The target is the chaperone NapD from unclassified Desulfobacteraceae, possibly one domain of it: MPIGGFVVNAQPEFVNEVAGELSDIDDVEVYGFDEKGNIVAVIDSESSTIMEAQVKKIEGLDSVLTVGVAYLHAEDEVEKIENGELVIDNPFQNRKKH

The starting binder was this nanobody, numbered sequentially along its chain: QVQLVESGGGLVQAGGSLRLSCAASGIISKLALMAWYRQDPGKQRALVARILSSGKIHYDDSVKGRFTISRDNAKNTVHLQMNSLKPEDTAVYYCNAFDVFKMEEYWGQGTQVTVSS

Predicted complex (target, then binder):
């Protein structure tokens, strides 16, 4: 069960609207935003495939400029893949923050 | 610096119970989540349970119905009530937290849980 912390940057004049749209997406919780258009959110999803779909949905919203990953845990899926118990692509392993 | 301090681990017979506690101290903005992980030798840490500040909870299937996670948002404290313990529950249990406004992750030092036959 992956969980990630994200910074969504939106056009500043639309940050309130974008924050509302994010709050309506399944598994996405918005914790706050600022006047520069930065929105902090957590995605807590059933699989990395679902999380990728939610990130892509956010990236596709009007007025969203970028989505950055600040925190990501998906180690249980990696272990299952290595053991042959689960066959998925975990796209967030290559998106780790610094 | 933020520190997570775990307590409540130890040795217990199969069928017994333990209550793990973890308190976060230091300068904290908002812990969006608190969680318990376990680590077996030679493996990555595996999620046992997590609880978001919203109250959303997730349990690993192996502990569902036996373990209960709870948190006190005002005190930045998380608990794991571990009932009907099995030898397979033997592991080091780690507290984990994420401060969403600081974008900082914290880990506790770990507490040993040993369940004897």
């Amino acid at each position: 069960m992956p969980i990630g912390g994200f910074v969504v940057n939106a056009q500043p004049e639309f940050v309130n609207e974008v924050a509302g749209e994010l709050s309506d997406i399944d598994d996405v919780e918005v914790y706050g935003f600022d006047e520069k258009g930065n929105i902090v959110a957590v995605i807590d999803s059933e699989s990395s495939t679902i999380m990728e779909a939610q990130v892509k949905k956010i990236e596709g919203l009007d007025s969203v400029l970028t989505v950055g990953v600040a925190y990501l845990h998906a180690e249980d899926e990696v272990e299952k893949i290595e053991n042959g118990e689960l066959v998925i692509d975990n796209p967030f392993q290559n998106r780790k923050k610094h | 610096q933020v520190q997570l301090v775990e307590s409540g681990g130890g040795l217990v017979q199969a069928g017994g119970s333990l209550r793990l506690s973890c308190a976060a101290s230091g300068i904290i903005s908002k812990l969006a989540l608190m969680a318990w992980y376990r680590q077996d030798p030679g493996k990555q840490r595996a999620l046992v349970a997590r609880i978001l500040s919203s109250g959303k909870i997730h349990y690993d299937d192996s502990v569902k119905g036996r373990f209960t996670i709870s948190r006190d948002n005002a005190k930045n404290t998380v608990h794991l009530q571990m009932n009907s313990l099995k030898p397979e529950d033997t592991a080091v249990y780690y507290c984990n937290a994420f401060d969403v406004f600081k974008m900082e992750e914290y880990w506790g030092q770990g507490t040993q849980v040993t369940v004897s036959s």

All structures here came from models, and every effect on binding was predicted from those modelled interfaces rather than measured.

The first design made the binder edits A32→P in CDR1 and H58→Y in CDR2, and was expected to be a much weaker binder than the start. A32 had rested against the target's Y31 and hydrogen-bonded to it through the backbone, while H58 had touched the target's M1. The variant could not be placed reliably. Proline stiffens a loop and lacks a backbone NH, which may have mattered, but the edits were not separated.

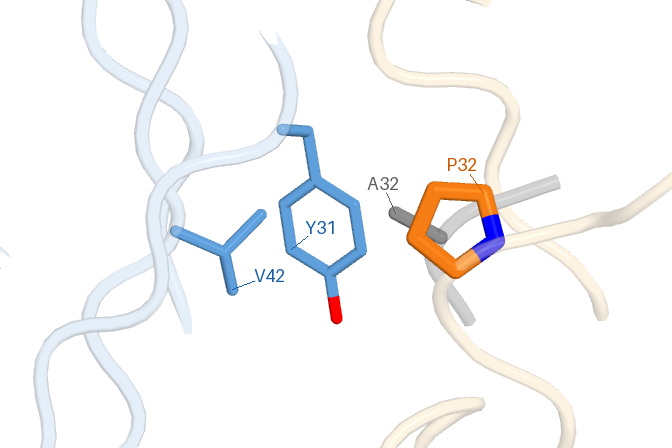
A32→P near the target's Y31 and V42, with the old side chain in gray, the new one in orange and target residues in blue. The close-ups each come from a single predicted structure, whose polar contacts are dashed; the description keeps to bonds found in a majority of the models.

With S54→G and K56→R in CDR2, a much weaker binder than the start was expected. S54 had hydrogen-bonded to the target's E29. K56 had formed a salt bridge with the target's D27 and a hydrogen bond to the backbone of its D44. No dependable binding arrangement emerged, so retaining a positive charge at 56 was not enough in this pair.

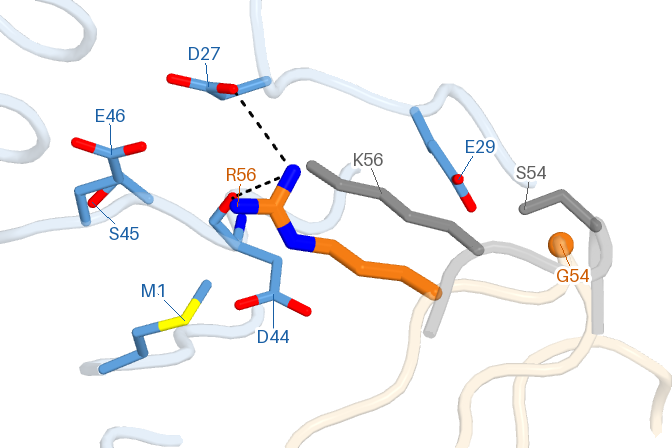
K56→R and S54→G beside the target's D27, E29 and D44.

R50→K and S53→A, also in CDR2, were expected to give a much weaker binder than the start. R50 had held the target's N-terminus, hydrogen-bonding to the backbone of M1 and P2, lying against I3 and pairing with D44. S53 had only grazed the target's Y31. The variant's placement was uncertain, plausibly in part because lysine cannot spread hydrogen bonds as widely as arginine.

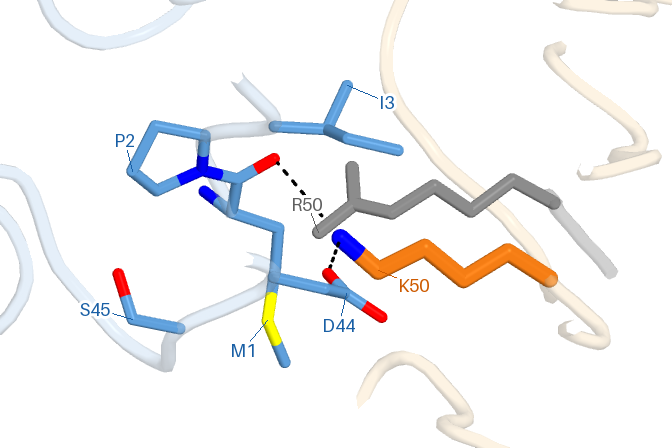
R50→K among the target's M1, P2, I3 and D44.

The design carrying K30→Q in CDR1 and S53→D was expected to be a stronger binder, and became the running best. Q30 stayed against the target's Y31, and D53 met that ring more fully than serine had. The binder's Y37, L52 and F98 gained contacts with the target's H73, I3 and A70, respectively, while R50 lost its bond to P2. The benefit may have come from this broader settling, and belonged to the edits jointly.

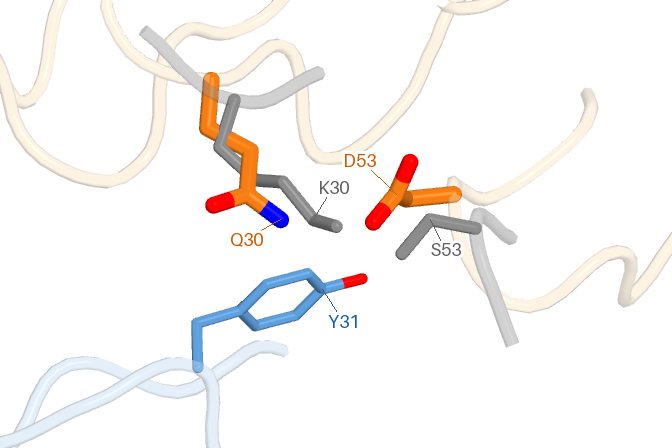
K30→Q and S53→D around the target's Y31.

F98→Y, alone in CDR3, was expected to make a stronger binder and was carried forward. Phenylalanine had covered the target's G5, A70 and Y71, where the glycine leaves room for a ring. Tyrosine kept G5 and Y71 but made no new hydrogen bond to the target, and the bond between the binder's Y37 and the target's H73 disappeared. The contacts did not explain the gain.

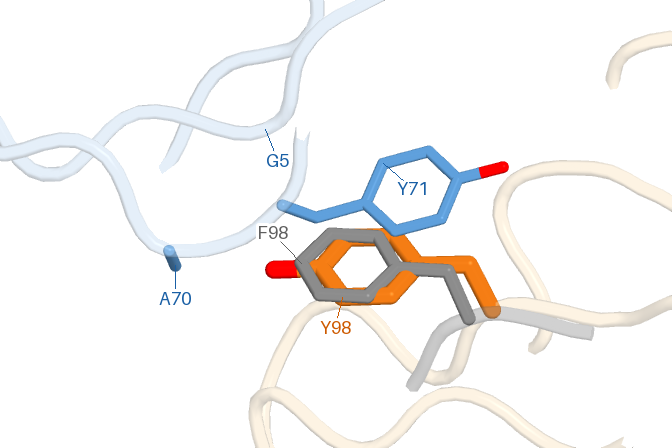
F98→Y by the target's G5, A70 and Y71.

Combining Y98→W and V100→M in CDR3 gave what was expected to be a much weaker binder than the running best. Y98 had lain over the target's G5 and Y71, and V100 against its Y31 and V40. The variant found no convincing position. Both replacements were larger, so crowding against the target's strands was a possible cause.

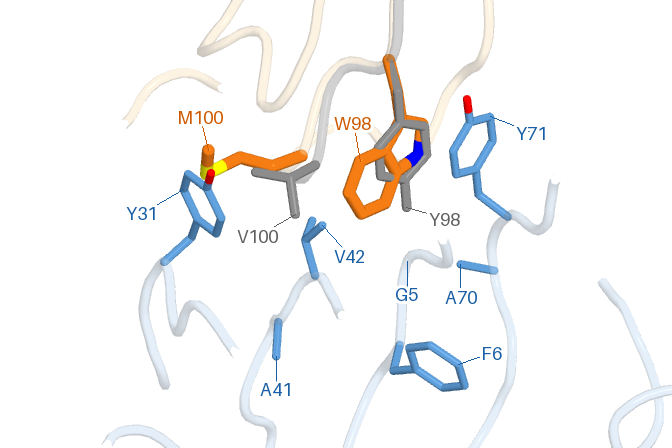
Y98→W and V100→M, laid onto the earlier design's pose, near the target's G5, Y31, V42 and Y71.

For H58→W with N96→R in CDR3, the expectation was a much weaker binder. W58 still touched the target's M1. R96 kept asparagine's hydrogen bond to the target's Y71, leaned on that ring and also bonded to H73. However, the binder shifted, and its E105 lost hold of the target's H73. Arginine may have competed with E105, gaining local contacts at a cost to the overall fit.

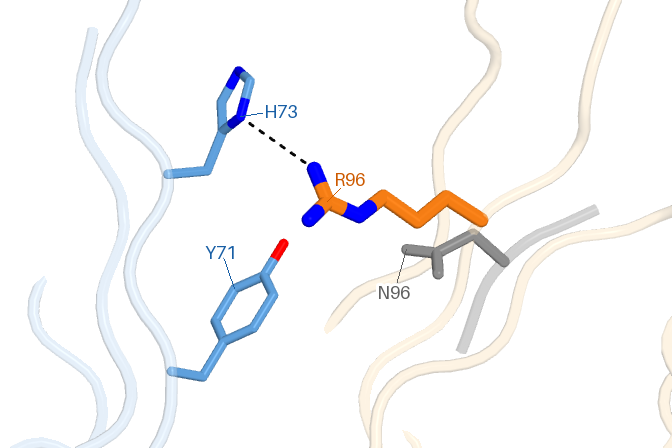
N96→R next to the target's Y71 and H73.

A32→Y and E105→M together were expected to yield a much weaker binder. A32 had sat against the target's Y31, while E105 in CDR3 had touched its Y71 and H73 and hydrogen-bonded to the histidine. The variant had no trustworthy placement. Tyrosine may have been too large at 32, and methionine could not reproduce the carboxylate's hydrogen bond.

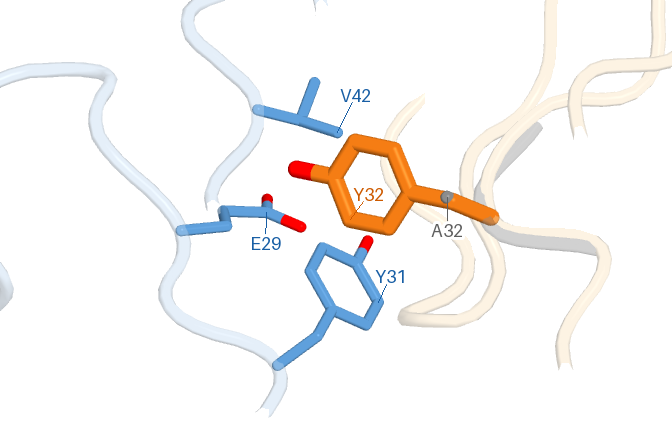
A32→Y, laid onto the earlier design's pose, near the target's E29, Y31 and V42.

The pair D53→I and V100→M was expected to be a much weaker binder than the running best. D53 by then only skimmed the target's Y31, whereas V100 nestled against Y31 and V40. The modelled arrangement was unreliable. Methionine at 100 had now accompanied this result with different partners, suggesting that compact valine fitted better, though the edit was never isolated.

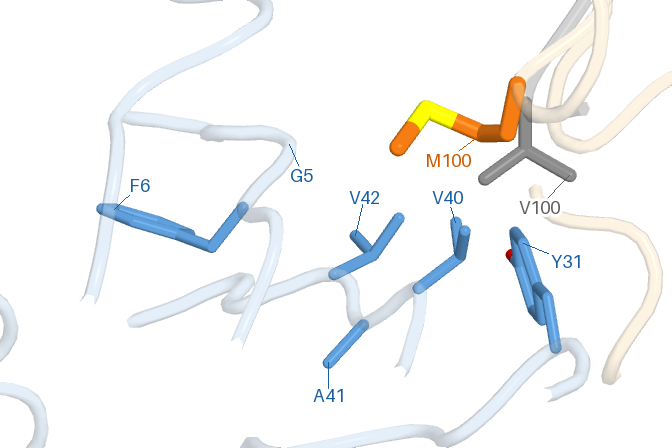
V100→M among the target's Y31, V40 and V42.

A design with D53→A and K56→Y was expected to be a much weaker binder. D53 had contributed little direct contact, but K56 had bridged the target's D27 and D44 and bonded to the D44 backbone. The variant could not be positioned with confidence. Removing a positive charge from this acidic patch seemed the likelier cause, although alanine could have contributed.

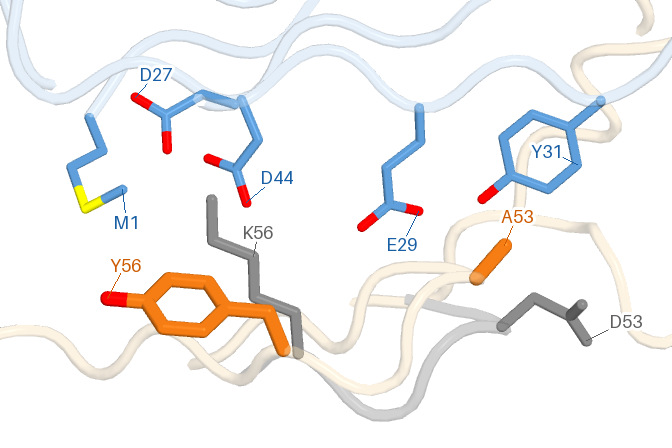
K56→Y and D53→A, laid onto the earlier design's pose, near the target's D27, Y31 and D44.

With L33→V in CDR1 and M103→L in CDR3, the design was expected to be a much stronger binder, and it became the running best. V33 kept leucine's contacts with the target's I3 and Y71 and added V42. L103 met the target's V7 and A70, as methionine had. The binder's Y98 also reached the target's V42 and A70, and R50 settled against M1, although E105 lay less closely against H73. The shorter side chains may have let the hydrophobic surfaces close more snugly.

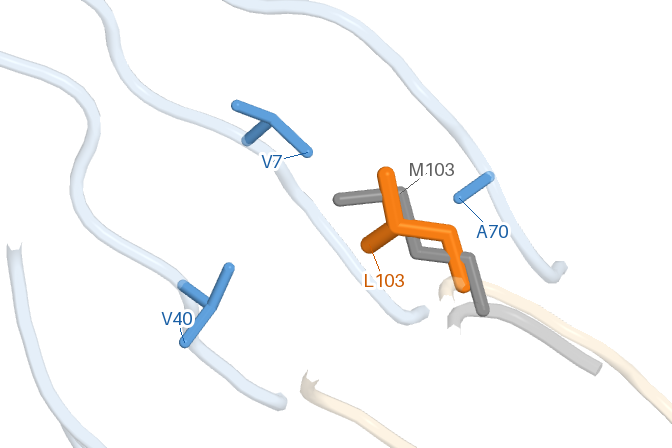
M103→L beside the target's V7, V40 and A70.

R50→K on its own was expected to give a weaker binder than the new running best. Lysine preserved the salt bridge to the target's D44, the contact with I3 and the bond to the M1 backbone, but lost the P2 bond and the close fit against M1. The binder's V33 and S54 also let go of the target's V42 and E29. Arginine's broad guanidinium group thus appeared to offer more than charge.

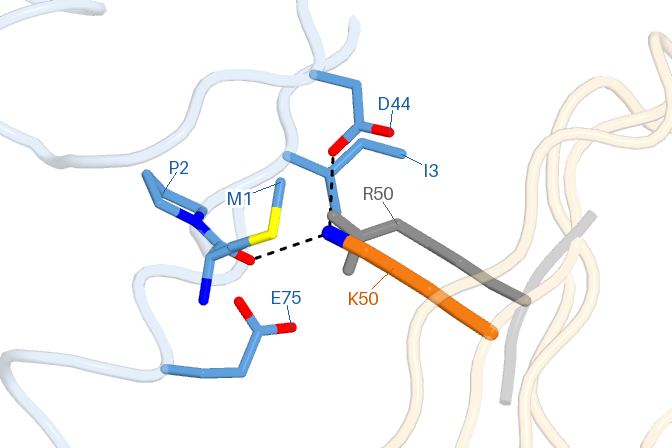
R50→K with the target's M1, P2, I3 and D44.

L52→R in CDR2 and F101→Q in CDR3 were expected to make an about equally strong binder, and were not kept. L52 had rested on the target's I3 and D44, whereas R52 formed salt bridges with E29 and D44, bonded to Y31 and touched V42. Q101 exchanged phenylalanine's cover of the target's Y31, G32 and V40 for a hydrogen bond to the Y31 backbone. Polar gains may have offset lost hydrophobic contact, or both edits may have been neutral.

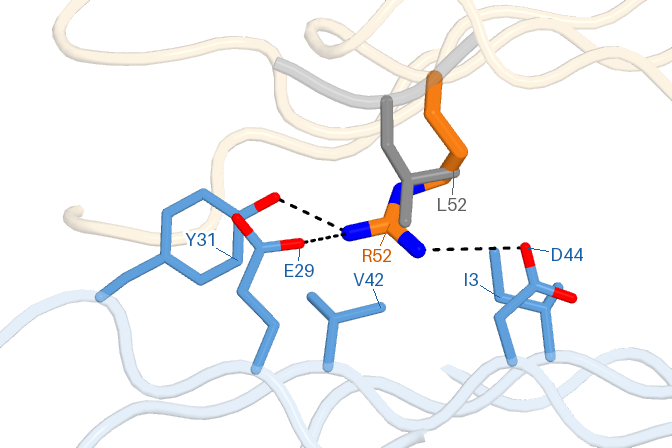
L52→R among the target's I3, E29, Y31, V42 and D44.

After L103→T alone, the design was expected to be a binder of similar strength, so leucine stayed. Threonine retained the target's A70 but no longer reached V7, and the binder's framework residue L47 gained a backbone hydrogen bond to the target's E75. The V7 contact appeared dispensable. This hinted that V33 had mattered more in the earlier paired gain, without establishing it.

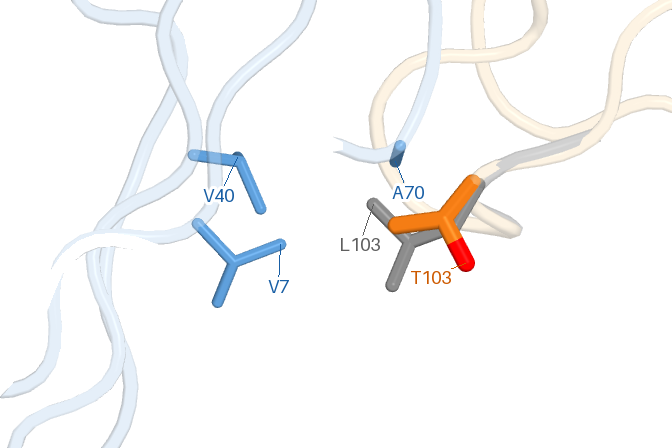
L103→T near the target's V7, V40 and A70.

L52→Y with S54→T was expected to produce a much weaker binder. Y52 kept the contacts with the target's I3 and D44 and added a hydrogen bond to D44, but T54 lost serine's bond to E29 and made no lasting contact. The binder's V33 came away from the target's V42 and Y71, and R50 loosened against M1. The rigid ring may have disturbed the neighboring hydrophobic fit.

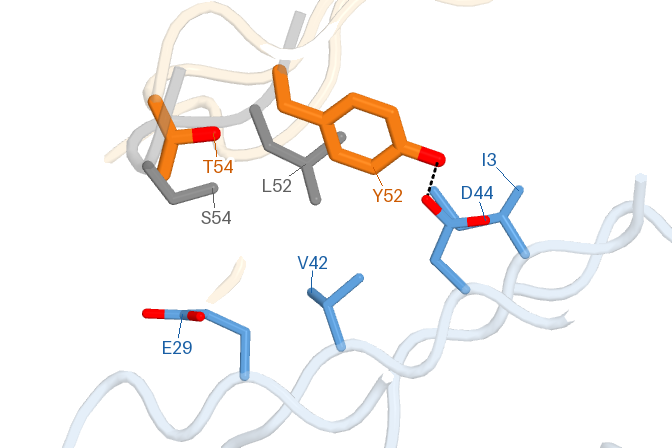
L52→Y and S54→T by the target's I3, E29, V42 and D44.

The edits V33→D and S54→H were expected to leave a much weaker binder. V33 had sat among the target's I3, V42 and Y71, and S54 had bonded to its E29. No credible placement was found. Burying a carboxylate among largely nonpolar side chains is costly, which made aspartate the more plausible cause.

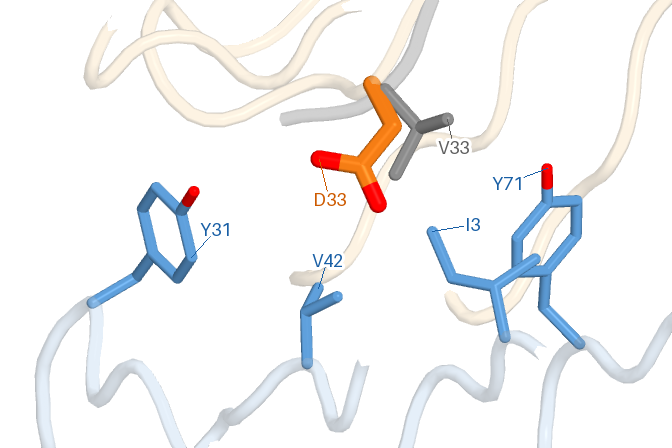
V33→D, laid onto the earlier design's pose, among the target's I3, V42 and Y71.

For N96→K and E105→D, a much weaker binder was expected. K96 kept the hydrogen bond to the target's Y71 and lay along its ring. The shorter D105 still touched Y71 but no longer bonded to the target's H73, which bonded to the binder's Y37 instead. V33 lost the target's Y71, and Y98 lost V42 and A70. As in the design with arginine, a long cation at 96 coincided with loss of the bond from 105, so their effects remained entangled.

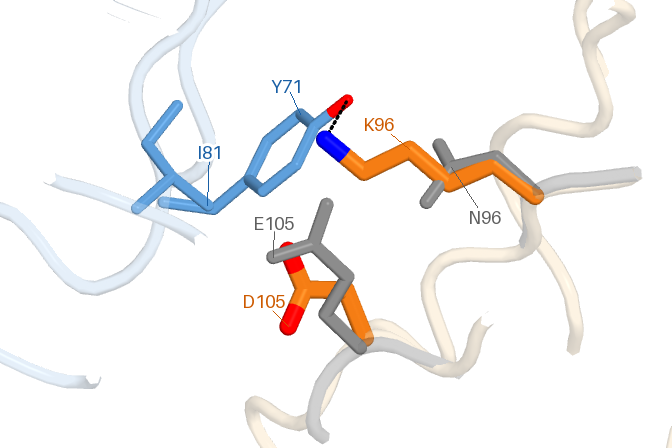
N96→K and E105→D near the target's Y71 and I81, with the old binder laid onto the new pose.

S54→W alone was expected to give a binder about as strong as the running best, and was not adopted. Tryptophan lay against the target's E29 in place of serine's hydrogen bond. The binder's D53 gained a bond to the target's Y31, while V33 lost V42 and R50 loosened against M1. The E29 bond therefore seemed replaceable, casting more suspicion on the partner edits in the earlier designs that changed 54.

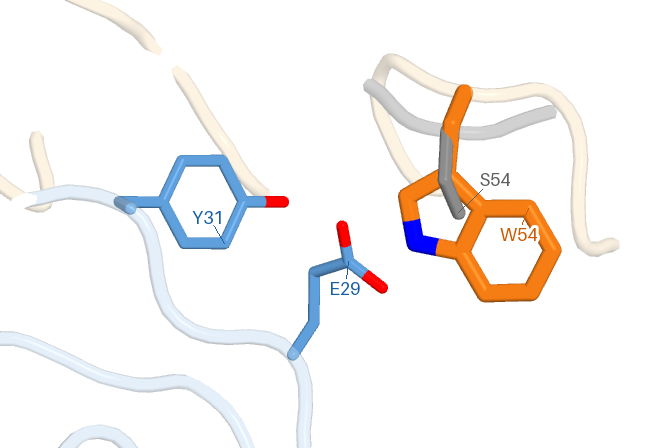
S54→W beside the target's E29 and Y31.

The best design overall carried K30→Q, L33→V, S53→D, F98→Y and M103→L. It had a confidently modelled interface and was expected to be a much stronger binder than the start. Its sequence was: QVQLVESGGGLVQAGGSLRLSCAASGIISQLAVMAWYRQDPGKQRALVARILDSGKIHYDDSVKGRFTISRDNAKNTVHLQMNSLKPEDTAVYYCNAYDVFKLEEYWGQGTQVTVSS

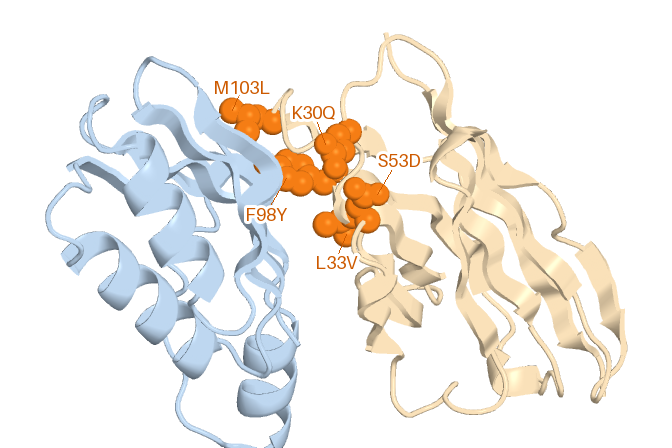
The whole final complex, with the target in pale blue, the binder in pale orange and side chains differing from the start as orange spheres.

The predictions favored a binder that closely covered the target's strand surface at I3, G5, V40, V42, A70 and Y71. That role fell to compact hydrophobic residues at binder positions 33 and 100 and to tyrosine at 98, which outperformed phenylalanine. A small alanine at 32 sat against the target's Y31, flanked by Q30 and D53, which were favored as a pair. At the edges, the predictions favored binder R50 for the target's N-terminal backbone and D44, K56 for its acidic D27 and D44, and N96 with E105 for its Y71 and H73.

Binder positions 54 and 103 looked more tolerant, accepting tryptophan and threonine, respectively, and R52 with Q101 was neutral in combination. Lysine at 50 was disfavored on its own. The other warnings came from paired edits and were less certain: charge at 33, proline at 32, more bulk at 32, 58, 98 or 100, tyrosine at 52, long cations at 96, and replacement of K56 or E105. Throughout, a close fit across the strands seemed to count for more in the predictions than an added hydrogen bond.